User: The target is a transcriptional repressor from Ilumatobacteraceae, possibly just one domain: MDDRSAEALNRLRRVGGRVTPQRRIVIEALIDAHPHPSAEDVAERIAEVAPEIHLSTVYRTLNTLTELDVITHVHLDHGRSVYHFVDDSGPHLVCRNCGAVAHVPADTFGAVSDEVASATGFTLGHGHFAWSATCPDCTSA

The starting minibinder is: GGGDDDDEDEEDDEENRAGFKSFLIDMGIPPTKEYLAFFDAMRAKFKELKKAGKFDPKEFRRKSYKEFRALVDKNVKDKEKLKRLDKLLDKLLQ

This is the structural model for those sequences.
Amino acid sequence: MDDRSAEALNRLRRVGGRVTPQRRIVIEALIDAHPHPSAEDVAERIAEVAPEIHLSTVYRTLNTLTELDVITHVHLDHGRSVYHFVDDSGPHLVCRNCGAVAHVPADTFGAVSDEVASATGFTLGHGHFAWSATCPDCTSA
Amino acid sequence: GGGDDDDEDEEDDEENRAGFKSFLIDMGIPPTKEYLAFFDAMRAKFKELKKAGKFDPKEFRRKSYKEFRALVDKNVKDKEKLKRLDKLLDKLLQ
Repeated sequence: MDDRSAEALNRLRRVGGRVTPQRRIVIEALIDAHPHPSAEDVAERIAEVAPEIHLSTVYRTLNTLTELDVITHVHLDHGRSVYHFVDDSGPHLVCRNCGAVAHVPADTFGAVSDEVASATGFTLGHGHFAWSATCPDCTSA
Repeated sequence: GGGDDDDEDEEDDEENRAGFKSFLIDMGIPPTKEYLAFFDAMRAKFKELKKAGKFDPKEFRRKSYKEFRALVDKNVKDKEKLKRLDKLLDKLLQ
């Protein structure tokens, strides 16, 4: 728990962002609210621990953290979005049904990345690239 | 205590507006000029009350959410969106 908070704050500093009290509160709410928190989950948690923070400010802060690559979001079915922290482990899978995240072992998609670059000239990004998938729990249901 | 949420962001109405836009999009509500004008009016009232020393956070929030909800009711008929929005707003008014 503390390790995720420290890692996110270190990433915020590395990408040139300031660690402000508001950004710290939102990062902690992301960790505490739900395993796969939506903006609603974060806002509800913040209403409990720091009710002086207005709803538009919560969304503004989530936008800022997203633009700074500290967090990212994935659109689930029915238009709902969930957030997770960006890390340096490269591409990952996100369940389109429940938002569960699986990290892809290093170089699993290396050949695909090479073929994309060869065919298009585009370089696939690191840490921002998420494949929409269905997790084993949702497949079994 | 020293309650500044973010010194760089606190006076940037454009970023606060963008936060409200994101909220609307998350709720499945198109961020039309009507909603943005409502948000701008709300921000102006907030600043006026703070400057006058008359700002009551609970009352302002309750009134603002009531007015916002009435605006939504004119434009949104999807009962699931309204139910989701009401659940969130009720929790924020605790």

Where do they meet?

Reply: The site is mostly helical. Binder helix 1 lies along target L55, Y59, R60 and N63, helix 4 meets target E40, A43 and E44, and helix 3 reaches the target's P51 to H54 loop. All structures and effects here are computed rather than measured, and judged at the predicted interface. Each step edits the baseline, the best binder so far.

User: What happens with E8->Y, G19->F, S22->T and L88->N?

Reply: Predicted affinity falls. In the baseline, E8 forms a salt bridge with target R18, S22 hydrogen-bonds to target N63, and G19 and L88 only graze the target. The variant has no reliable placement. A ring at 19 might crowd the target helix, but no edit can be singled out.

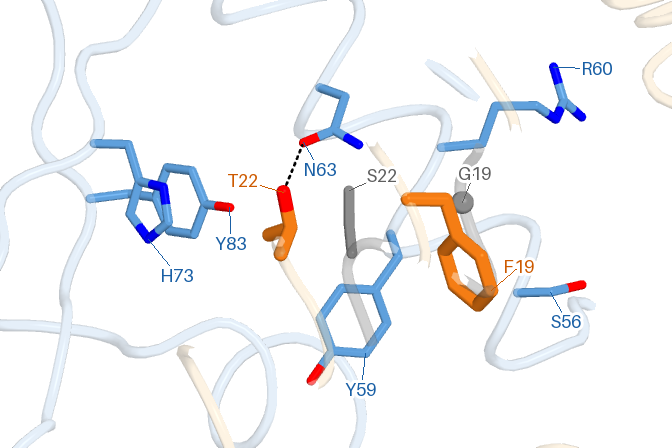
G19->F and S22->T near target S56, Y59, R60 and N63, with old side chains gray, new ones orange and target residues blue. Throughout, dashed lines are the polar contacts of just the one model drawn; the text counts only contacts that most of the models share.

User: And E8->Q with F39->Y?

Reply: The pair is predicted to be tolerated, and the baseline stays. Loop residue 8 trades its salt bridge for a faint contact with target Q22, while either ring at 39, in helix 2, rests against target S56. Binder N16 also stops packing against target R60. The loop's salt bridge looks dispensable.

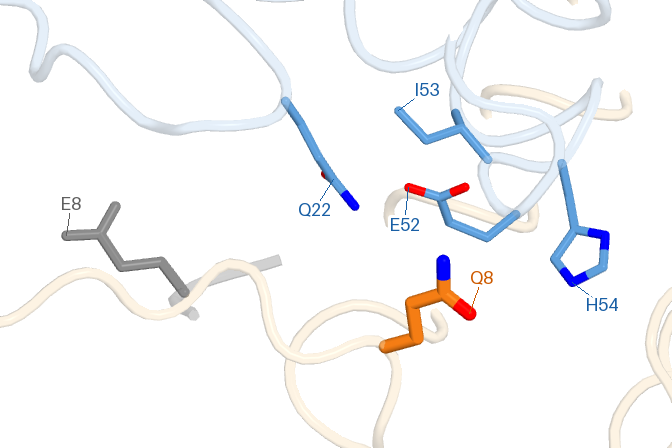
E8->Q near target Q22, E52, I53 and H54, with the old binder laid onto the new pose.

User: What about G19->V, S22->W, F23->Y and D26->F?

Reply: This is expected to be a far weaker binder. All four original helix 1 residues lie around target Y59, and D26 hydrogen-bonds to it. Enlarging them together may overfill that face, though there is no dependable pose to confirm it.

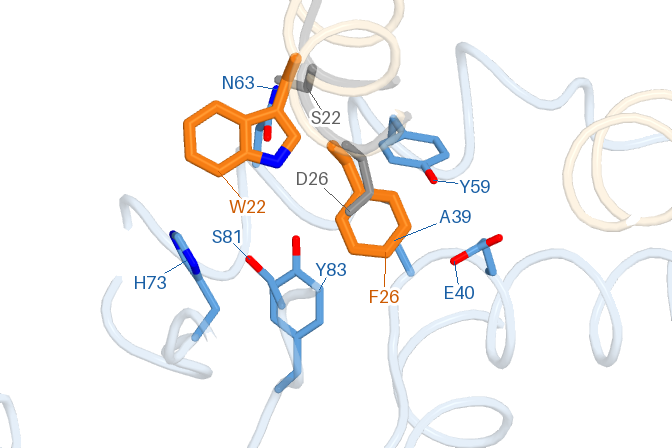
D26->F and S22->W near target E40, Y59 and N63, with the variant laid onto the earlier pose.

User: R84->K alone?

Reply: It is predicted to weaken binding. R84, in helix 4, forms a salt bridge with target E40, and the lysine variant cannot be placed with confidence. The charge is unchanged, so arginine's longer reach or broader hydrogen-bonding tip probably matters.

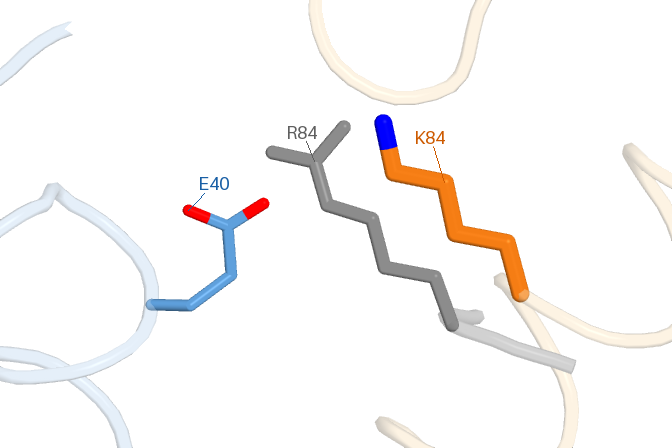
R84->K beside target E40.

User: What does N16->E do?

Reply: Predicted affinity rises sharply, making this the baseline. N16, in helix 1, packs against and hydrogen-bonds to target R60. Glutamate forms a salt bridge there and adds hydrogen bonds to target S56 and T57, including the T57 backbone. Binder E15 now pairs with target R60 too. A carboxylate seems well suited to this cluster of hydroxyls and positive charge.

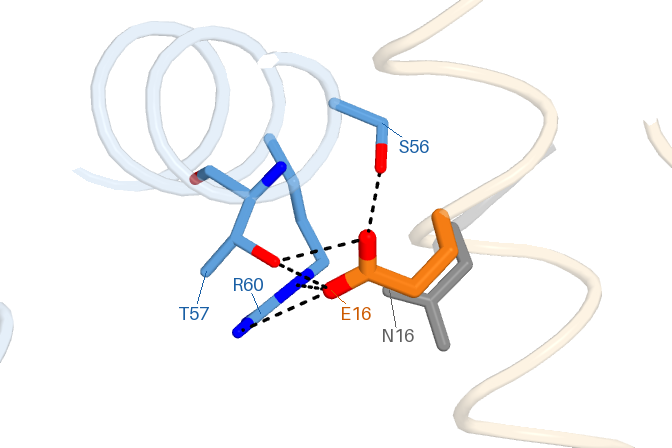
N16->E beside target S56, T57 and R60.

User: And M27->Q with L88->F?

Reply: Together they are predicted to strengthen binding, and both carry forward. In helix 1, Q27 hydrogen-bonds to target E40, where methionine only packs. In helix 4, leucine's glancing contacts give way to a ring lying against target E40, A43, E44 and L55, plausibly filling spare room. Binder K91 also gains a salt bridge with target E44. The credit cannot be divided between the edits.

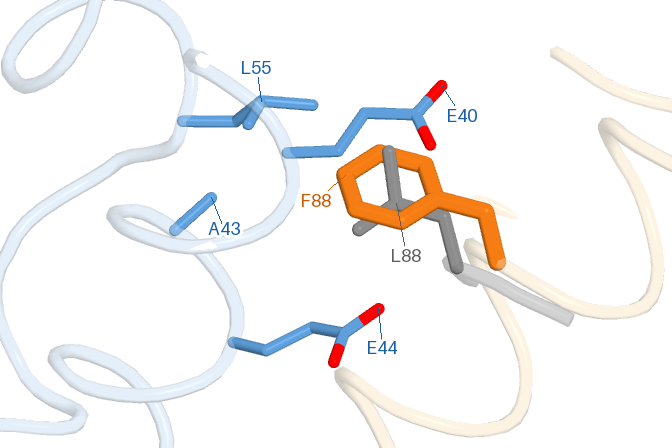
L88->F among target E40, A43, E44 and L55.

User: How about E15->D, A18->K, D26->Y and R43->M?

Reply: The set is predicted to be damaging. The shorter D15 loses the salt bridge and packing with target R60, while K18 stays peripheral. In a shifted pose, Y26 hydrogen-bonds to target H73 and Y83, M43 meets target H54, and binder F55 and P57 reach the target loop. Added contacts evidently do not guarantee improvement, and the cause of the drop is unclear.

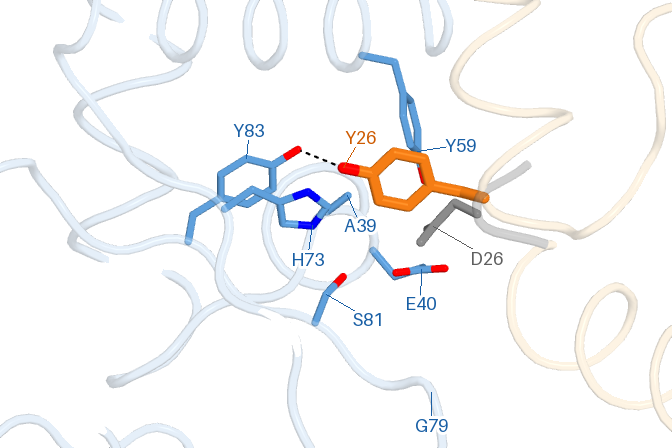
D26->Y near target A39, Y59, H73 and Y83.

User: E16->Q, S22->F, R61->K and F88->L?

Reply: Predicted affinity falls steeply. The edits remove the charge facing target R60, the hydroxyl bonding to target N63 and the ring against target A43, and replace the arginine that bonds to the target's P51 backbone. With no trustworthy pose, any could be responsible.

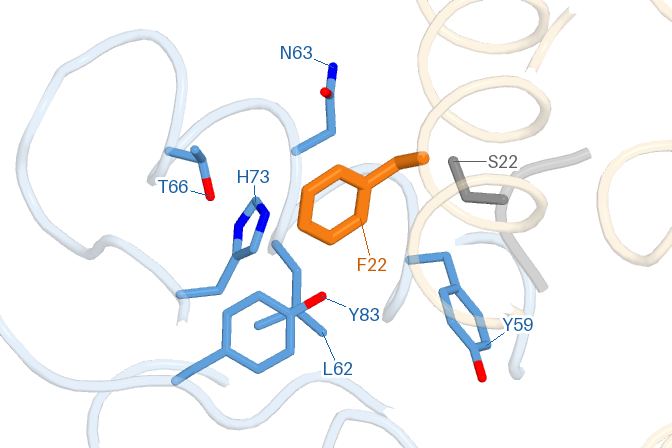
S22->F near target Y59, L62, N63 and T66.

User: What about P31->A and D73->A?

Reply: Predicted binding is essentially unchanged, so neither is kept. Binder positions 31, in a loop, and 73, in helix 3, make no lasting contact with the target before or after.

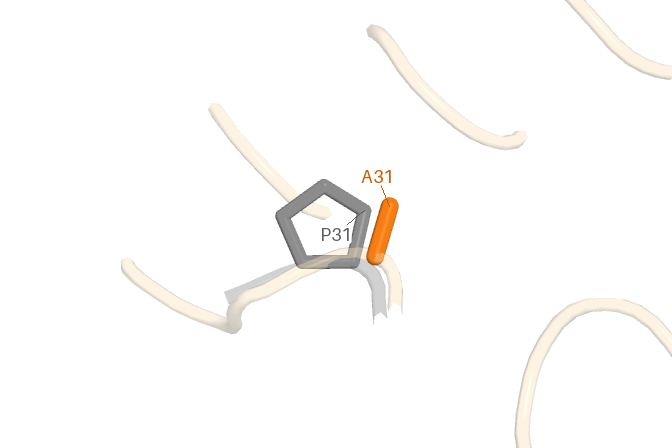
P31->A, with no target residue close enough to draw.

User: And F23->R?

Reply: It is predicted to diminish binding greatly. F23, in helix 1, sits against target L55 and Y59, and the variant finds no convincing placement. A charged side chain is probably costly to bury on that hydrophobic patch.

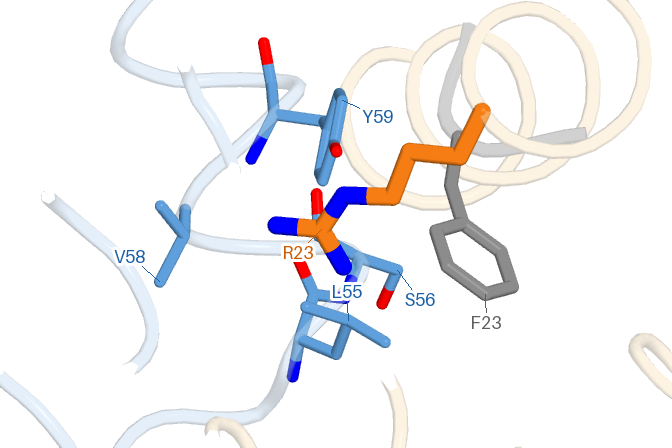
F23->R near target L55, S56, V58 and Y59, with the variant laid onto the earlier pose.

User: What comes of G1->F, I25->A, D26->H and S64->E?

Reply: This step is predicted to boost binding and becomes the baseline. The pose shifts, and two previously idle positions engage. N-terminal F1 lies against target H54 and makes a backbone hydrogen bond to target T57, while E64, in helix 3, packs against and hydrogen-bonds to that same histidine. H26 gives up aspartate's hydrogen bond to target Y59 but rests on target A39 and Y59, possibly relieving repulsion from target E40. Position 25 stays out of contact. No edit's share is isolated.

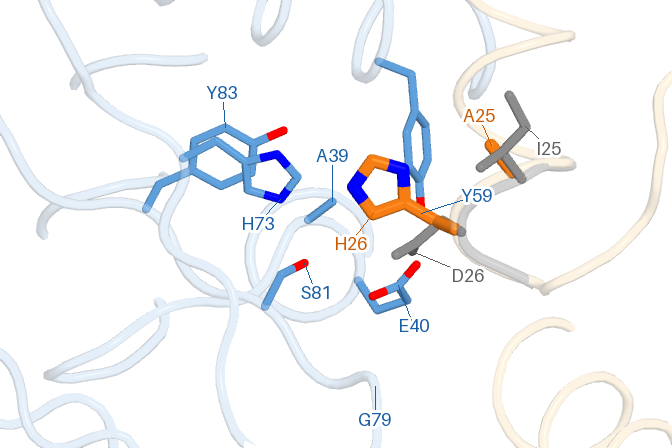
D26->H and I25->A, shown with target A39, E40 and Y59.

User: K58->I?

Reply: The edit is predicted to be tolerated, but is not adopted. K58, in helix 3, leans on target P51, which isoleucine hardly reaches, so that contact appears to contribute little.

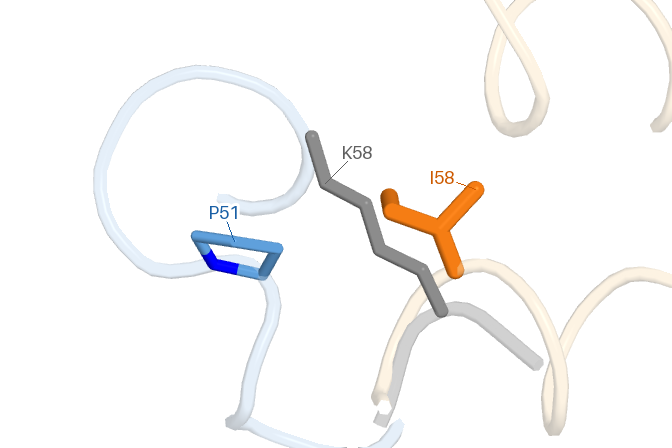
K58->I beside target P51.

User: How about E16->S with Y65->W?

Reply: Predicted affinity holds about level, and the baseline stands. S16 loses glutamate's bonds to target S56, T57 and R60. Binder E15 also loses its salt bridge, and L92 its packing with target E44. Meanwhile W65, in helix 3, settles against target L55, which tyrosine only skims. That may compensate, or the polar network may matter less in this baseline.

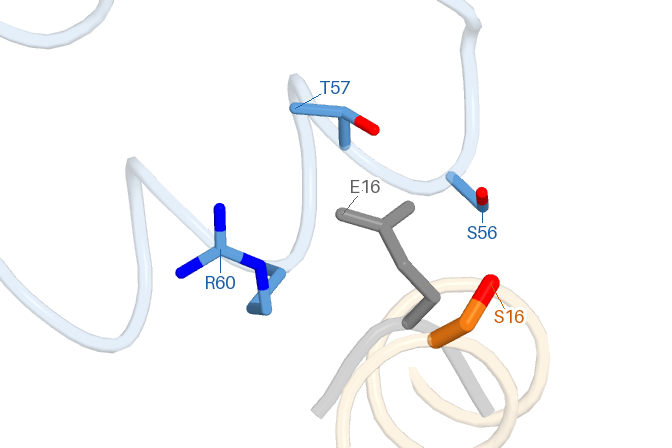
E16->S beside target S56, T57 and R60.

User: And E15->R with F23->H?

Reply: The pair is predicted to be severely damaging. No reliable pose emerges, but R15 would face the like charge of target R60 in place of a salt bridge, and H23 would offer target L55 and Y59 a smaller, more polar ring. Either could hurt.

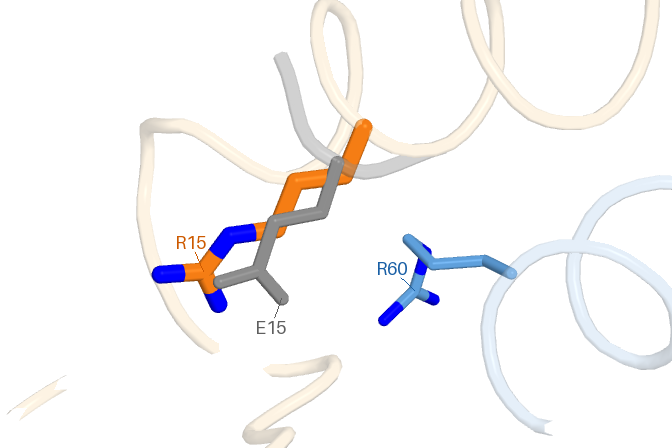
E15->R beside target R60.

User: What about F1->L, F23->I, R61->K and Y65->W?

Reply: A much weaker binder is expected, with no credible pose. The rings against target H54, L55 and Y59 are gone, as is the arginine bonding to target P51. Since W65 also appears in a tolerated pair, the other edits are likelier causes.

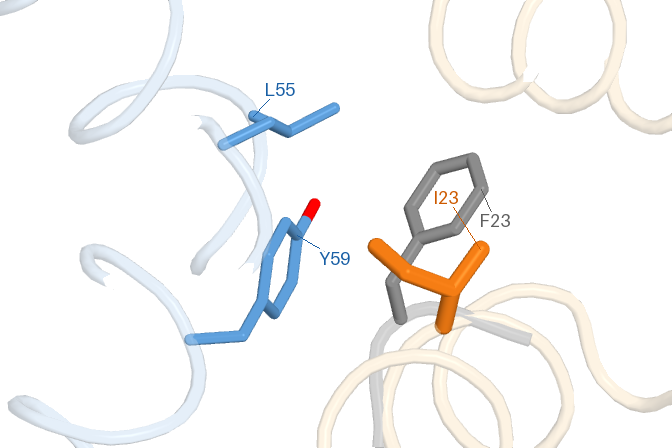
F23->I beside target L55 and Y59.

User: G2->A, F39->L, F60->E and L92->F?

Reply: These are predicted to weaken binding substantially. L39 retains little of the ring's packing with target S56, positions 2 and 60 lose light contact with the target loop, and binder E16 loses its bond to the target's T57 backbone. F92 meets target A43, E44, A47 and L55, just as leucine does. The losses around target S56 and T57 are a possible explanation.

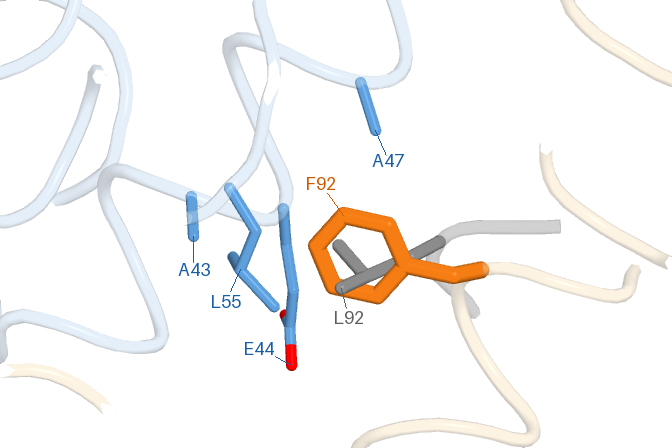
L92->F among target A43, E44, A47 and L55.

User: What does E15->H do?

Reply: It is predicted to be tolerated, leaving the baseline as it is. Histidine still lies against target R60 without the salt bridge, suggesting that a negative charge is optional at binder position 15.

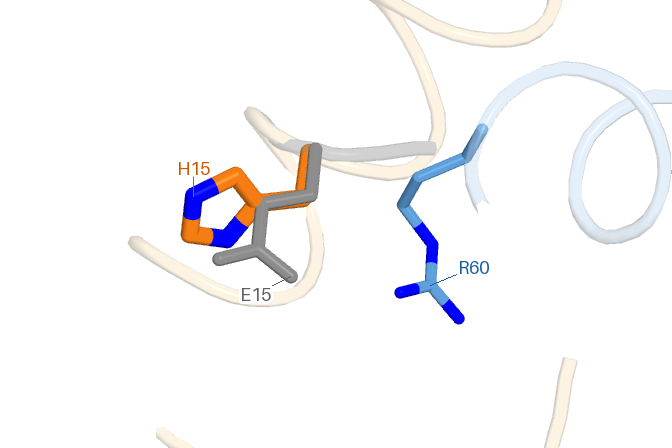
E15->H beside target R60.

User: And F1->M with K91->L?

Reply: Predicted affinity falls a long way. Methionine removes the ring on target H54, and leucine cannot keep the salt bridge from helix 4 to target E44. The variant's placement is uncertain, and the two effects cannot be separated.

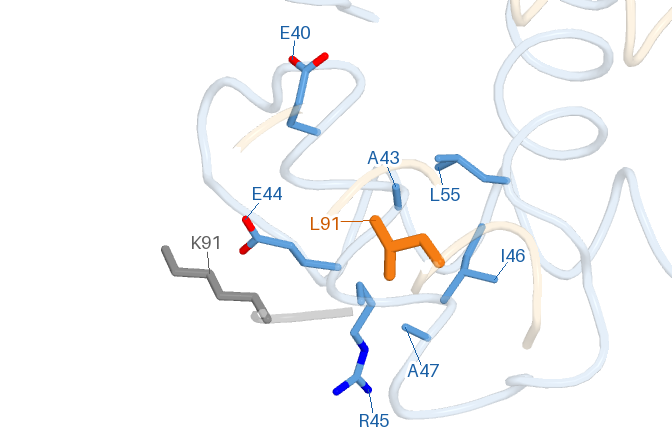
K91->L near target A43, E44 and A47, with the variant laid onto the earlier pose.

User: How about H26->N and E64->R?

Reply: They are predicted to diminish binding sharply. In the baseline, H26 covers target A39 and Y59, and E64 hydrogen-bonds to target H54. Asparagine offers less packing surface and arginine reverses the charge, but without a dependable pose these remain guesses.

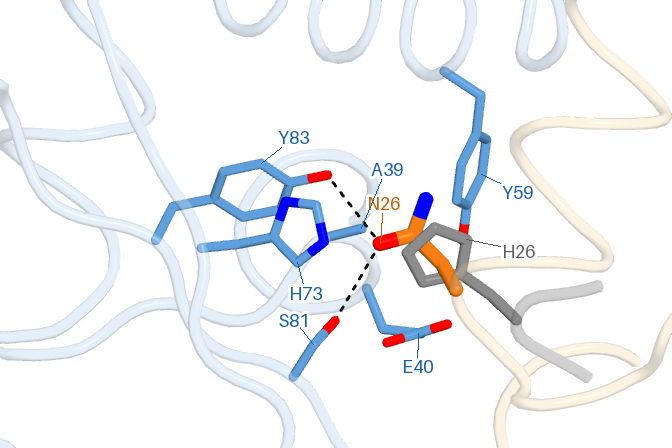
H26->N near target A39, E40 and Y59.

User: Which design comes out best overall?

Reply: It carries G1->F, N16->E, I25->A, D26->H, M27->Q, S64->E and L88->F. Its interface is confidently modelled, and it is expected to be a far stronger binder than the start.

Its sequence is: FGGDDDDEDEEDDEEERAGFKSFLAHQGIPPTKEYLAFFDAMRAKFKELKKAGKFDPKEFRRKEYKEFRALVDKNVKDKEKLKRLDKFLDKLLQ

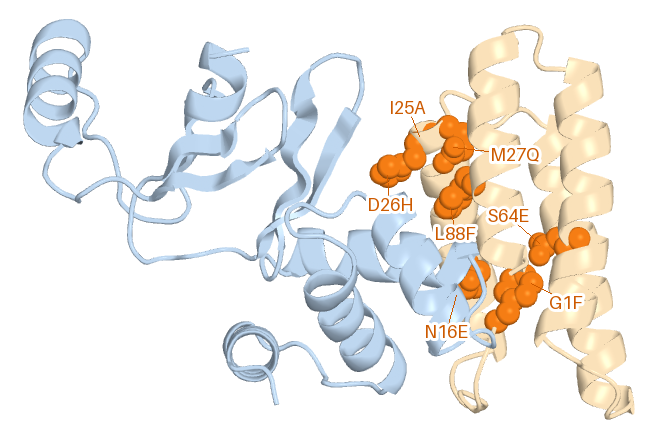
The whole final complex, with the target pale blue, the binder pale orange and side chains that differ from the start as orange spheres.

User: What does this target want from a binder?

Reply: The predictions favor a hydrophobic center with matched polar partners around it. Binder F23 covers target L55 and Y59, while F88 and L92 cover target A43 and L55. Glutamate at 16, facing target S56, T57 and R60, is the only edit predicted to be advantageous on its own, although serine is tolerated there alongside W65.

With less certainty, since the evidence comes from combined edits, they favor F1 and E64 around target H54, a ring at 39 against target S56, histidine at 26, a hydrogen-bond donor at 27 for target E40 and a positive charge at 91 for target E44. Binder positions 8, 15, 31, 58 and 73 have some latitude.

The predictions argue against arginine at 23 and, in the starting design, lysine at 84. More tentatively, they favor keeping 19 and 22 small, since every set that enlarges either fares worse.